The binder covered a patch of strands and loops on the PA14 domain-containing protein from Poribacteria bacterium, where hydrophobic side chains lay between acidic residues. All structures and outcomes here are computed and experimentally untested.

Target: MVTREWLVETETPHTVRVDHWSTWSGKIHIYVDDELIFERRSKLSDTGVEHRFKVDGLPYIIRILYRTWHYEYELWVDGKLQ

Starting nanobody, numbered sequentially along the chain: QVQLVESGGGVVQPGRSLRLSCAASGSVSSINRMGWYRQAPGKQRELVASIRSSDGATNYADSVKGRFTISRDNSKNTMYLQMNSLKPEDTAVYYCYAIVFLFPSPDEVEIYNYWGQGTQVTVSS

In silico complex, binder last:
Amino acid sequence: MVTREWLVETETPHTVRVDHWSTWSGKIHIYVDDELIFERRSKLSDTGVEHRFKVDGLPYIIRILYRTWHYEYELWVDGKLQ
Amino acid sequence: QVQLVESGGGVVQPGRSLRLSCAASGSVSSINRMGWYRQAPGKQRELVASIRSSDGATNYADSVKGRFTISRDNSKNTMYLQMNSLKPEDTAVYYCYAIVFLFPSPDEVEIYNYWGQGTQVTVSS
Repeated sequence: MVTREWLVETETPHTVRVDHWSTWSGKIHIYVDDELIFERRSKLSDTGVEHRFKVDGLPYIIRILYRTWHYEYELWVDGKLQ
Repeated sequence: QVQLVESGGGVVQPGRSLRLSCAASGSVSSINRMGWYRQAPGKQRELVASIRSSDGATNYADSVKGRFTISRDNSKNTMYLQMNSLKPEDTAVYYCYAIVFLFPSPDEVEIYNYWGQGTQVTVSS
């Protein structure tokens, strides 16, 4: 399981966490402030995962990029990579 | 969609106690978490304490642990901050806040932050 976490330092700070079971189930959990907001299982045909949500009207985008030998994890907030 | 009104602030001597209240109205069933921030002149807002709606789990800033207690009444529409052993360093405007999670569909979430107007706490000899 891979865990990636971001602290987004807005006026009210938020933590964003991704838990990814990349070697077995391909399961993905996304948390904001320790609350589960999204879960799914990856499929063998997947080339990546993208999940969008909003905080105070601002778009947050979680991307999991499937590379040849590893995964990359990105959080974008209002168009800015964190 | 949520309105927050603080009360209970005032001027007190060091070592004394105050109790702050925060009354919530509107879409209160969607509140995920409530809490208190404070802001002293010239400083950034800082978290003081928070309480989660689902299980009542609390969190405190290190500077207030053992002195402040956050609680909620049975209606879950009013939150309290009991502030004991007050110090001059506790002087600030105290803001009630609430975090709302809305789920427009099973895989969508919208998170909103709401703030009260603040109540002044002054600890002075």

Binder CDR3 lay along target Phe53 to Asp56, while CDR1 and CDR2 met Asp33 and Glu35. Each variant was compared with its parent, the best design up to that point.

## Variant 1: Ile99Thr

Binder Ile99, in CDR3, grazed target Thr12, His14 and Asp33. Ile99Thr presumably made the nanobody a poorer binder than the parent. The smaller, more polar threonine kept no steady target contact, which may explain the decline.

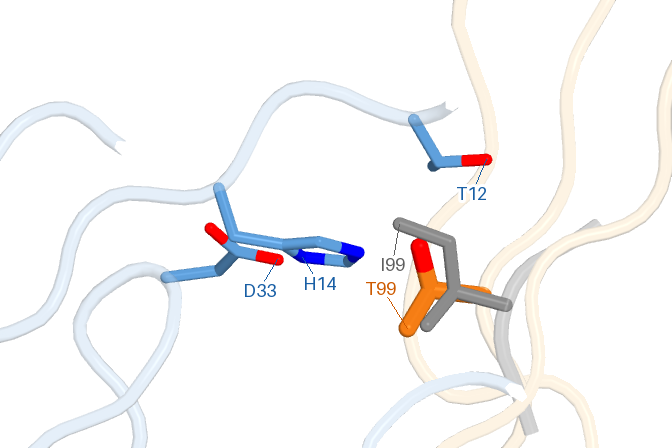
Ile99Thr near target Thr12, His14 and Asp33, with the old side chain gray, the new one orange and target residues blue. In every panel, a dashed line is a polar contact in that particular model; a bond that most other predictions lack is treated as absent in the text.

## Variant 2: Val109Ile+Asn113Gln

In binder CDR3, Val109 rested against target Ile37 and Phe53 and paired backbones with Lys54. Binder Asn113 contacted Thr12 and hydrogen-bonded to His14 and Asp56. The complex bearing Val109Ile+Asn113Gln was likely far looser than the parent's. The variant could not be placed reliably. Each substitution added a carbon, and either might have spoiled a close fit.

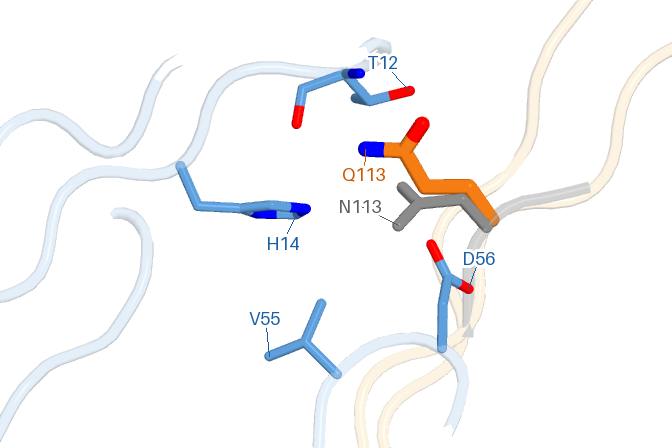
Asn113Gln, overlaid on the parent's pose, near target Thr12, His14, Val55 and Asp56.

## Variant 3: Arg52Tyr

Binder Arg52, in CDR2, formed a salt bridge with target Glu35. Applied to the parent, Arg52Tyr strongly disfavored predicted binding. No dependable pose emerged, perhaps because a neutral, rigid ring could not replace a flexible cation beside this acidic stretch.

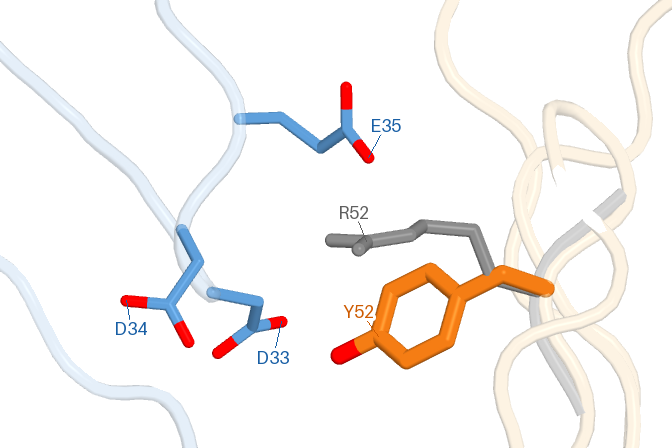
Arg52Tyr, overlaid on the parent's pose, near target Asp33, Asp34 and Glu35.

## Variant 4: Phe101Arg

Binder Phe101, in CDR3, lay against target Glu35 and Ile37. The modelled interaction of the Phe101Arg variant lost much of the parent's strength. Its placement was uncertain. Although arginine could in principle pair with Glu35, the hydrophobic surface around Ile37 probably suited a ring better.

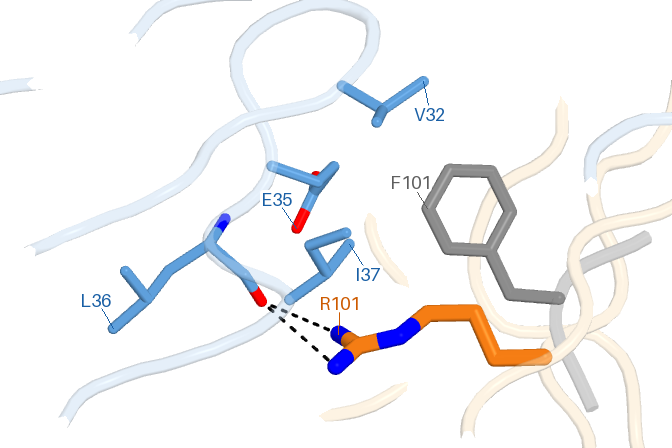
Phe101Arg near target Val32, Glu35, Leu36 and Ile37.

## Variant 5: Tyr97Arg+Tyr112Arg

Binder Tyr97 and Tyr112, both in CDR3, contacted target Thr12 and Asp56, respectively. Tyr97Arg+Tyr112Arg presumably left the binder far inferior to the parent. Arg97 formed a salt bridge with Asp33, but Arg112 only brushed Asp56, and binder Asn113 lost its hydrogen bond to His14. The new charge pair apparently could not offset those losses, although neither substitution was tested alone.

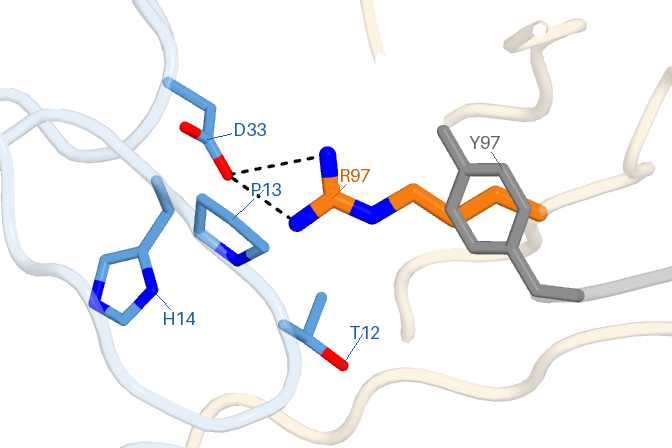
Tyr97Arg near target Thr12, Pro13, His14 and Asp33.

## Variant 6: Ile99Ser+Asn113Ile

Binder Ile99 lightly touched target Thr12, His14 and Asp33, while binder Asn113 hydrogen-bonded to His14 and Asp56. With Ile99Ser+Asn113Ile, the complex was likely much looser than with the parent. Its geometry was unresolved. An isoleucine side chain cannot form hydrogen bonds, which offered one explanation, but the serine may also have contributed.

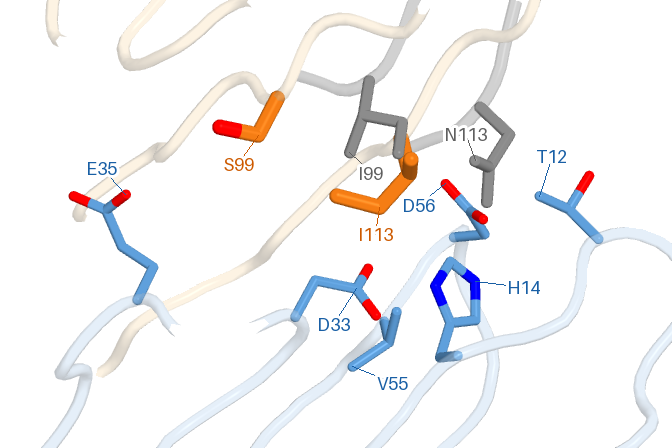
Ile99Ser+Asn113Ile near target Thr12, His14, Asp33, Glu35, Val55 and Asp56.

## Variant 7: Asn32Tyr+Glu110Ile

Binder Asn32, in CDR1, rested on target Glu35, and binder Glu110, in CDR3, skimmed Lys54. Together, Asn32Tyr+Glu110Ile disfavored computed binding relative to the parent. Tyr32 still met Glu35 and Ile110 grazed Asp56, but the binder shifted. Its Phe103 gained contact with Ile37, and its Asp107 and Glu108 with Lys54. Meanwhile, binder Val109 left Phe53, and Ile111 lost both Val32 and its backbone bond to Lys54. The new arrangement seemed a poor trade.

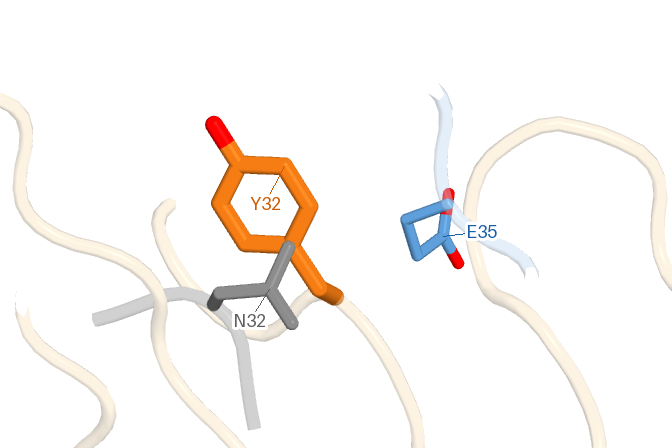
Asn32Tyr beside target Glu35.

## Variant 8: Ile111Thr

Binder Ile111, in CDR3, nestled against target Val32 and Val55 and made backbone hydrogen bonds with Lys54 and Asp56. The Ile111Thr variant's predicted interaction was far weaker than the parent's. No trustworthy pose was obtained. Threonine retained the branching but brought a hydroxyl and less bulk to a site that probably required hydrophobic filling.

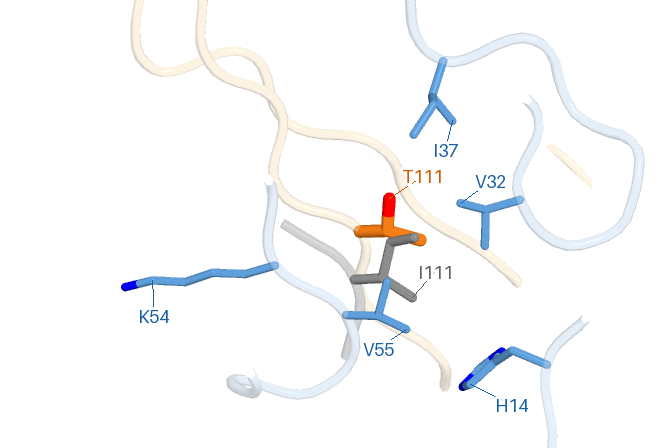
Ile111Thr near target His14, Val32, Ile37, Lys54 and Val55.

## Variant 9: Tyr112Ala

The binder's Tyr112 lay against target Asp56. Tyr112Ala presumably made the nanobody a much poorer binder than the parent. The complex could not be modelled with confidence. The ring may have supported the CDR3 conformation as well as touching the target.

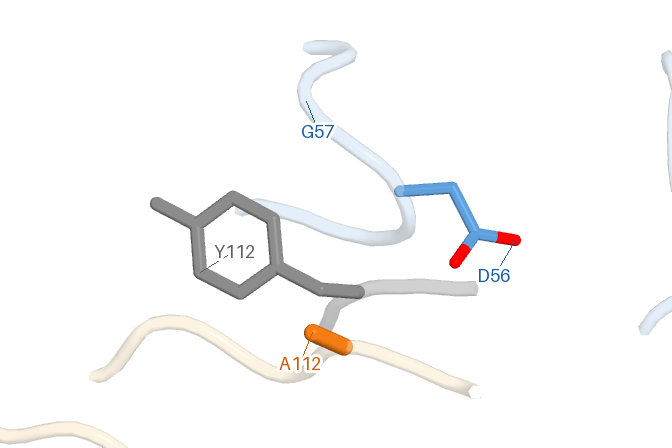
Tyr112Ala near target Asp56 and Gly57.

## Variant 10: Glu108Asp+Tyr112Phe

Binder Glu108, in CDR3, had no stable target contact, whereas binder Tyr112 contacted Asp56. The complex bearing Glu108Asp+Tyr112Phe was likely tighter than the parent's, and this variant became the parent. Asp108 also stayed clear of the target, and Phe112 only grazed Asp56. The contacts did not explain the gain, and neither substitution could be credited alone, but the tyrosine hydroxyl appeared dispensable.

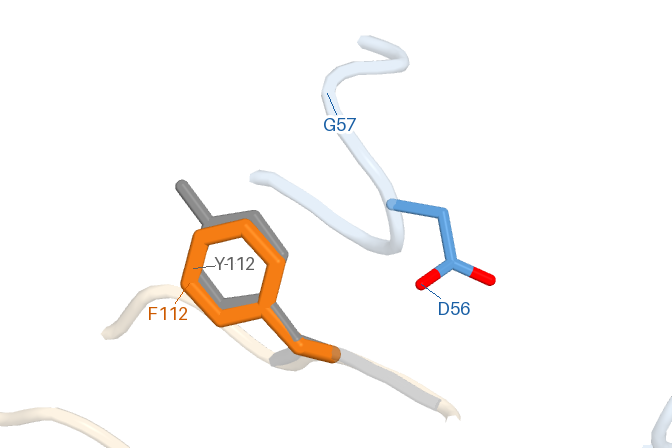
Tyr112Phe near target Asp56 and Gly57.

## Variant 11: Phe103Trp

Binder Phe103, in CDR3, made glancing contact with target Leu36 and Ile37. Applied to the parent, Phe103Trp favored predicted binding and was carried forward. Trp103 settled against Ile37, binder Asp107 gained a backbone hydrogen bond to His51, and binder Glu110 came to rest on Lys54. The larger indole probably reached hydrophobic surface that phenylalanine had only skirted.

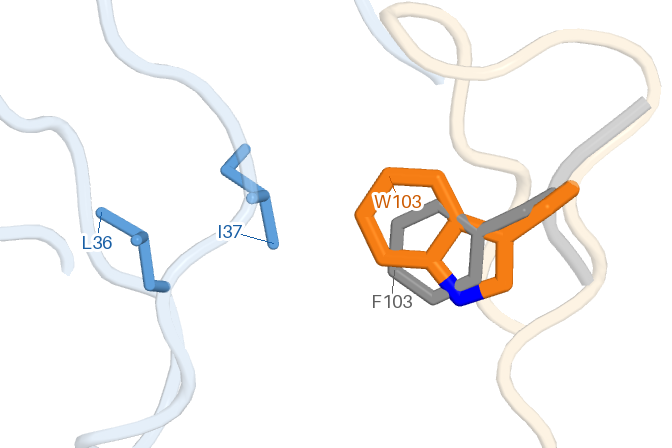
Phe103Trp beside target Leu36 and Ile37.

## Variant 12: Ile99Thr

In the current parent, binder Ile99 brushed target His14 and Asp33. The Ile99Thr variant gained modelled strength over this parent and replaced it. Thr99 touched only His14, lightly, and binder Val109 lost its backbone bond to Lys54, so the contacts did not account for the improvement. The opposite result in variant 1 suggested that the effect depended on the substitutions adopted since.

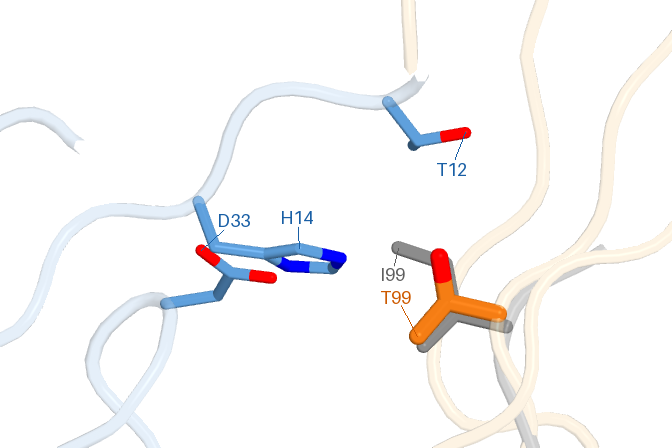
Ile99Thr near target Thr12, His14 and Asp33.

## Variant 13: Tyr97Asn+Phe101Asn

Binder Tyr97 now only skimmed target Thr12, while binder Phe101 covered Val32, Glu35 and Ile37. Tyr97Asn+Phe101Asn presumably left the binder far inferior to the parent. Asn97 made no lasting contact, and Asn101 just reached Glu35. Binder Arg33 exchanged its hydrogen bond to the Asp33 backbone for a salt bridge with Glu35. Binder Val109 regained its Lys54 bond, but Asn113 lost Thr12 and His14. Uncovering the hydrophobic patch plausibly contributed, though the two substitutions were not separated.

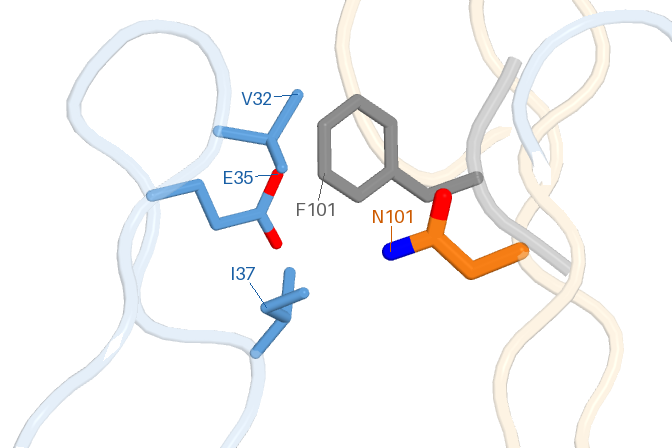
Phe101Asn near target Val32, Glu35 and Ile37.

## Variant 14: Phe101Trp+Asp107Thr

Binder Phe101 contacted target Val32, Glu35 and Ile37, and binder Asp107, in CDR3, leaned on Phe38. The Phe101Trp+Asp107Thr complex was likely looser than the parent's. Both new residues kept these partners, and Thr107 made a backbone hydrogen bond to His51. Binder Arg33 gained a salt bridge with Glu35, and Val109 its backbone bond to Lys54. These added contacts left the decline unexplained.

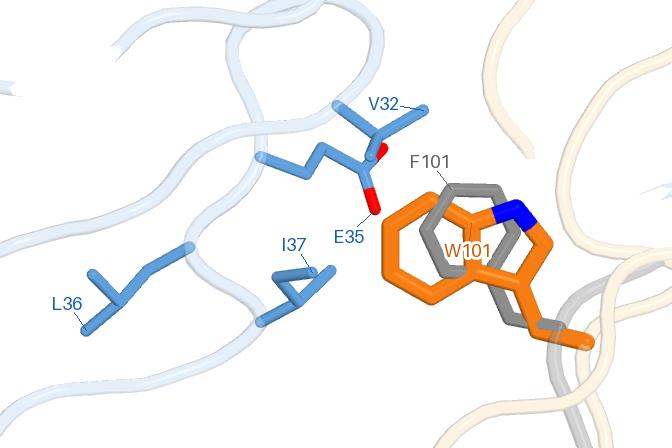
Phe101Trp near target Val32, Glu35, Leu36 and Ile37.

## Variant 15: Asn113Glu

Binder Asn113 touched target Thr12 and hydrogen-bonded to His14 and Asp56. Asn113Glu strongly disfavored computed binding relative to the parent. No reliable pose was found. The longer glutamate side chain lacked the amide's hydrogen-bond donor and was probably repelled by Asp56.

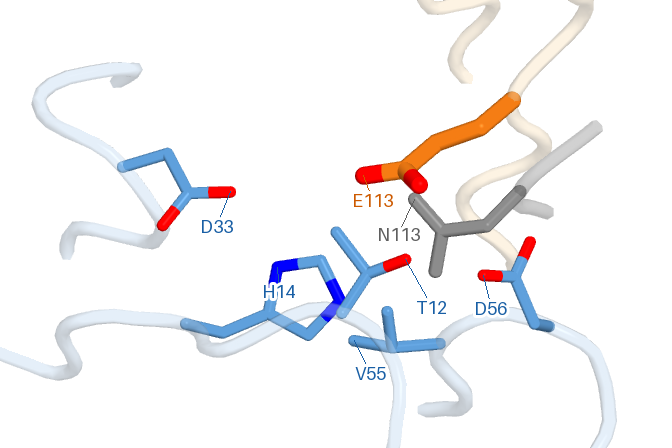
Asn113Glu near target Thr12, His14, Asp33, Val55 and Asp56.

## Variant 16: Asn113Thr

The parent's Asn113 bridged target His14 and Asp56 while resting on Thr12 and Asp56. The predicted interaction of the Asn113Thr variant fell far below the parent's. Thr113 retained Thr12 and both hydrogen bonds to Asp56 but lost His14. Binder Phe101 also lost Val32, although Val109 regained its Lys54 bond. A short hydroxyl side chain apparently could not span both partners as the amide had.

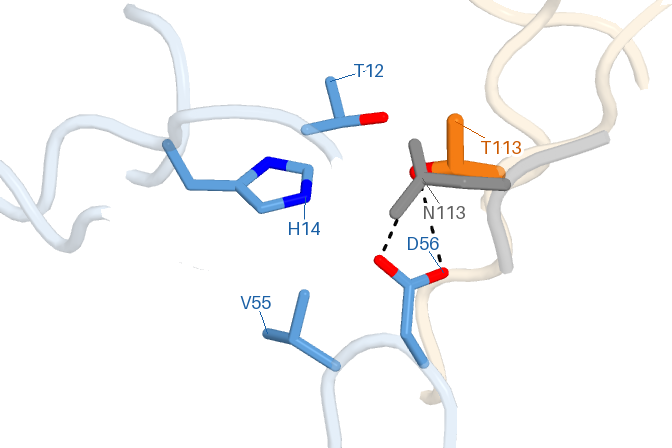
Asn113Thr near target Thr12, His14, Val55 and Asp56.

## Final design and the target's preferences

The best design was variant 12, carrying Ile99Thr+Phe103Trp+Glu108Asp+Tyr112Phe. Its interface was modelled with confidence, and its predicted binding was far better than that of the starting nanobody.

Final sequence: QVQLVESGGGVVQPGRSLRLSCAASGSVSSINRMGWYRQAPGKQRELVASIRSSDGATNYADSVKGRFTISRDNSKNTMYLQMNSLKPEDTAVYYCYATVFLWPSPDDVEIFNYWGQGTQVTVSS

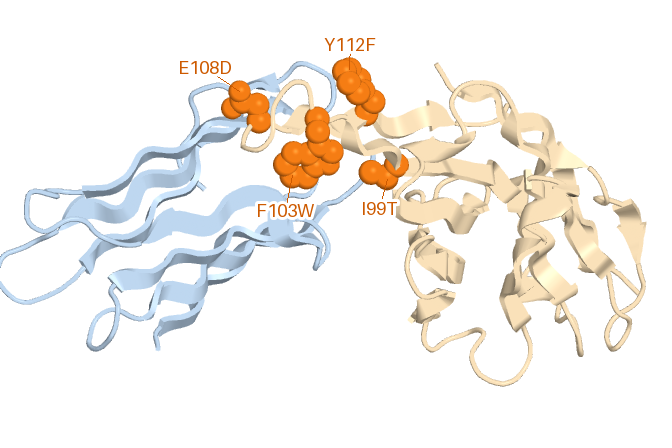
The final complex, with the target pale blue, the binder pale orange and side chains differing from the start shown as orange spheres.

The predictions favored a CDR3 that covered target Val32, Ile37, Phe53 and Val55 with hydrophobic side chains: aromatic Phe101 and Trp103, and aliphatic Val109 and Ile111, the last also pairing backbones with Lys54 and Asp56. At binder position 113 they favored asparagine, a short neutral amide linking His14 and Asp56; every variant replacing it fared far worse. An aromatic ring was preferred at binder position 112, and threonine at 99 helped only in the later background.

Around this core, binder Asn32 and Arg33 hydrogen-bonded to target Glu35 and Asp33, Asp107 met Phe38, and framework Tyr37 and Trp115 met Pro13 and Thr12. Binder Arg52 was preferred to tyrosine, although its salt bridge was not among the final contacts.

The predictions argued against polar or charged side chains at binder positions 101 and 111, truncation at 112, and an acid facing target Asp56 from 113. New salt bridges did not rescue variants that had lost the hydrogen bond to target His14.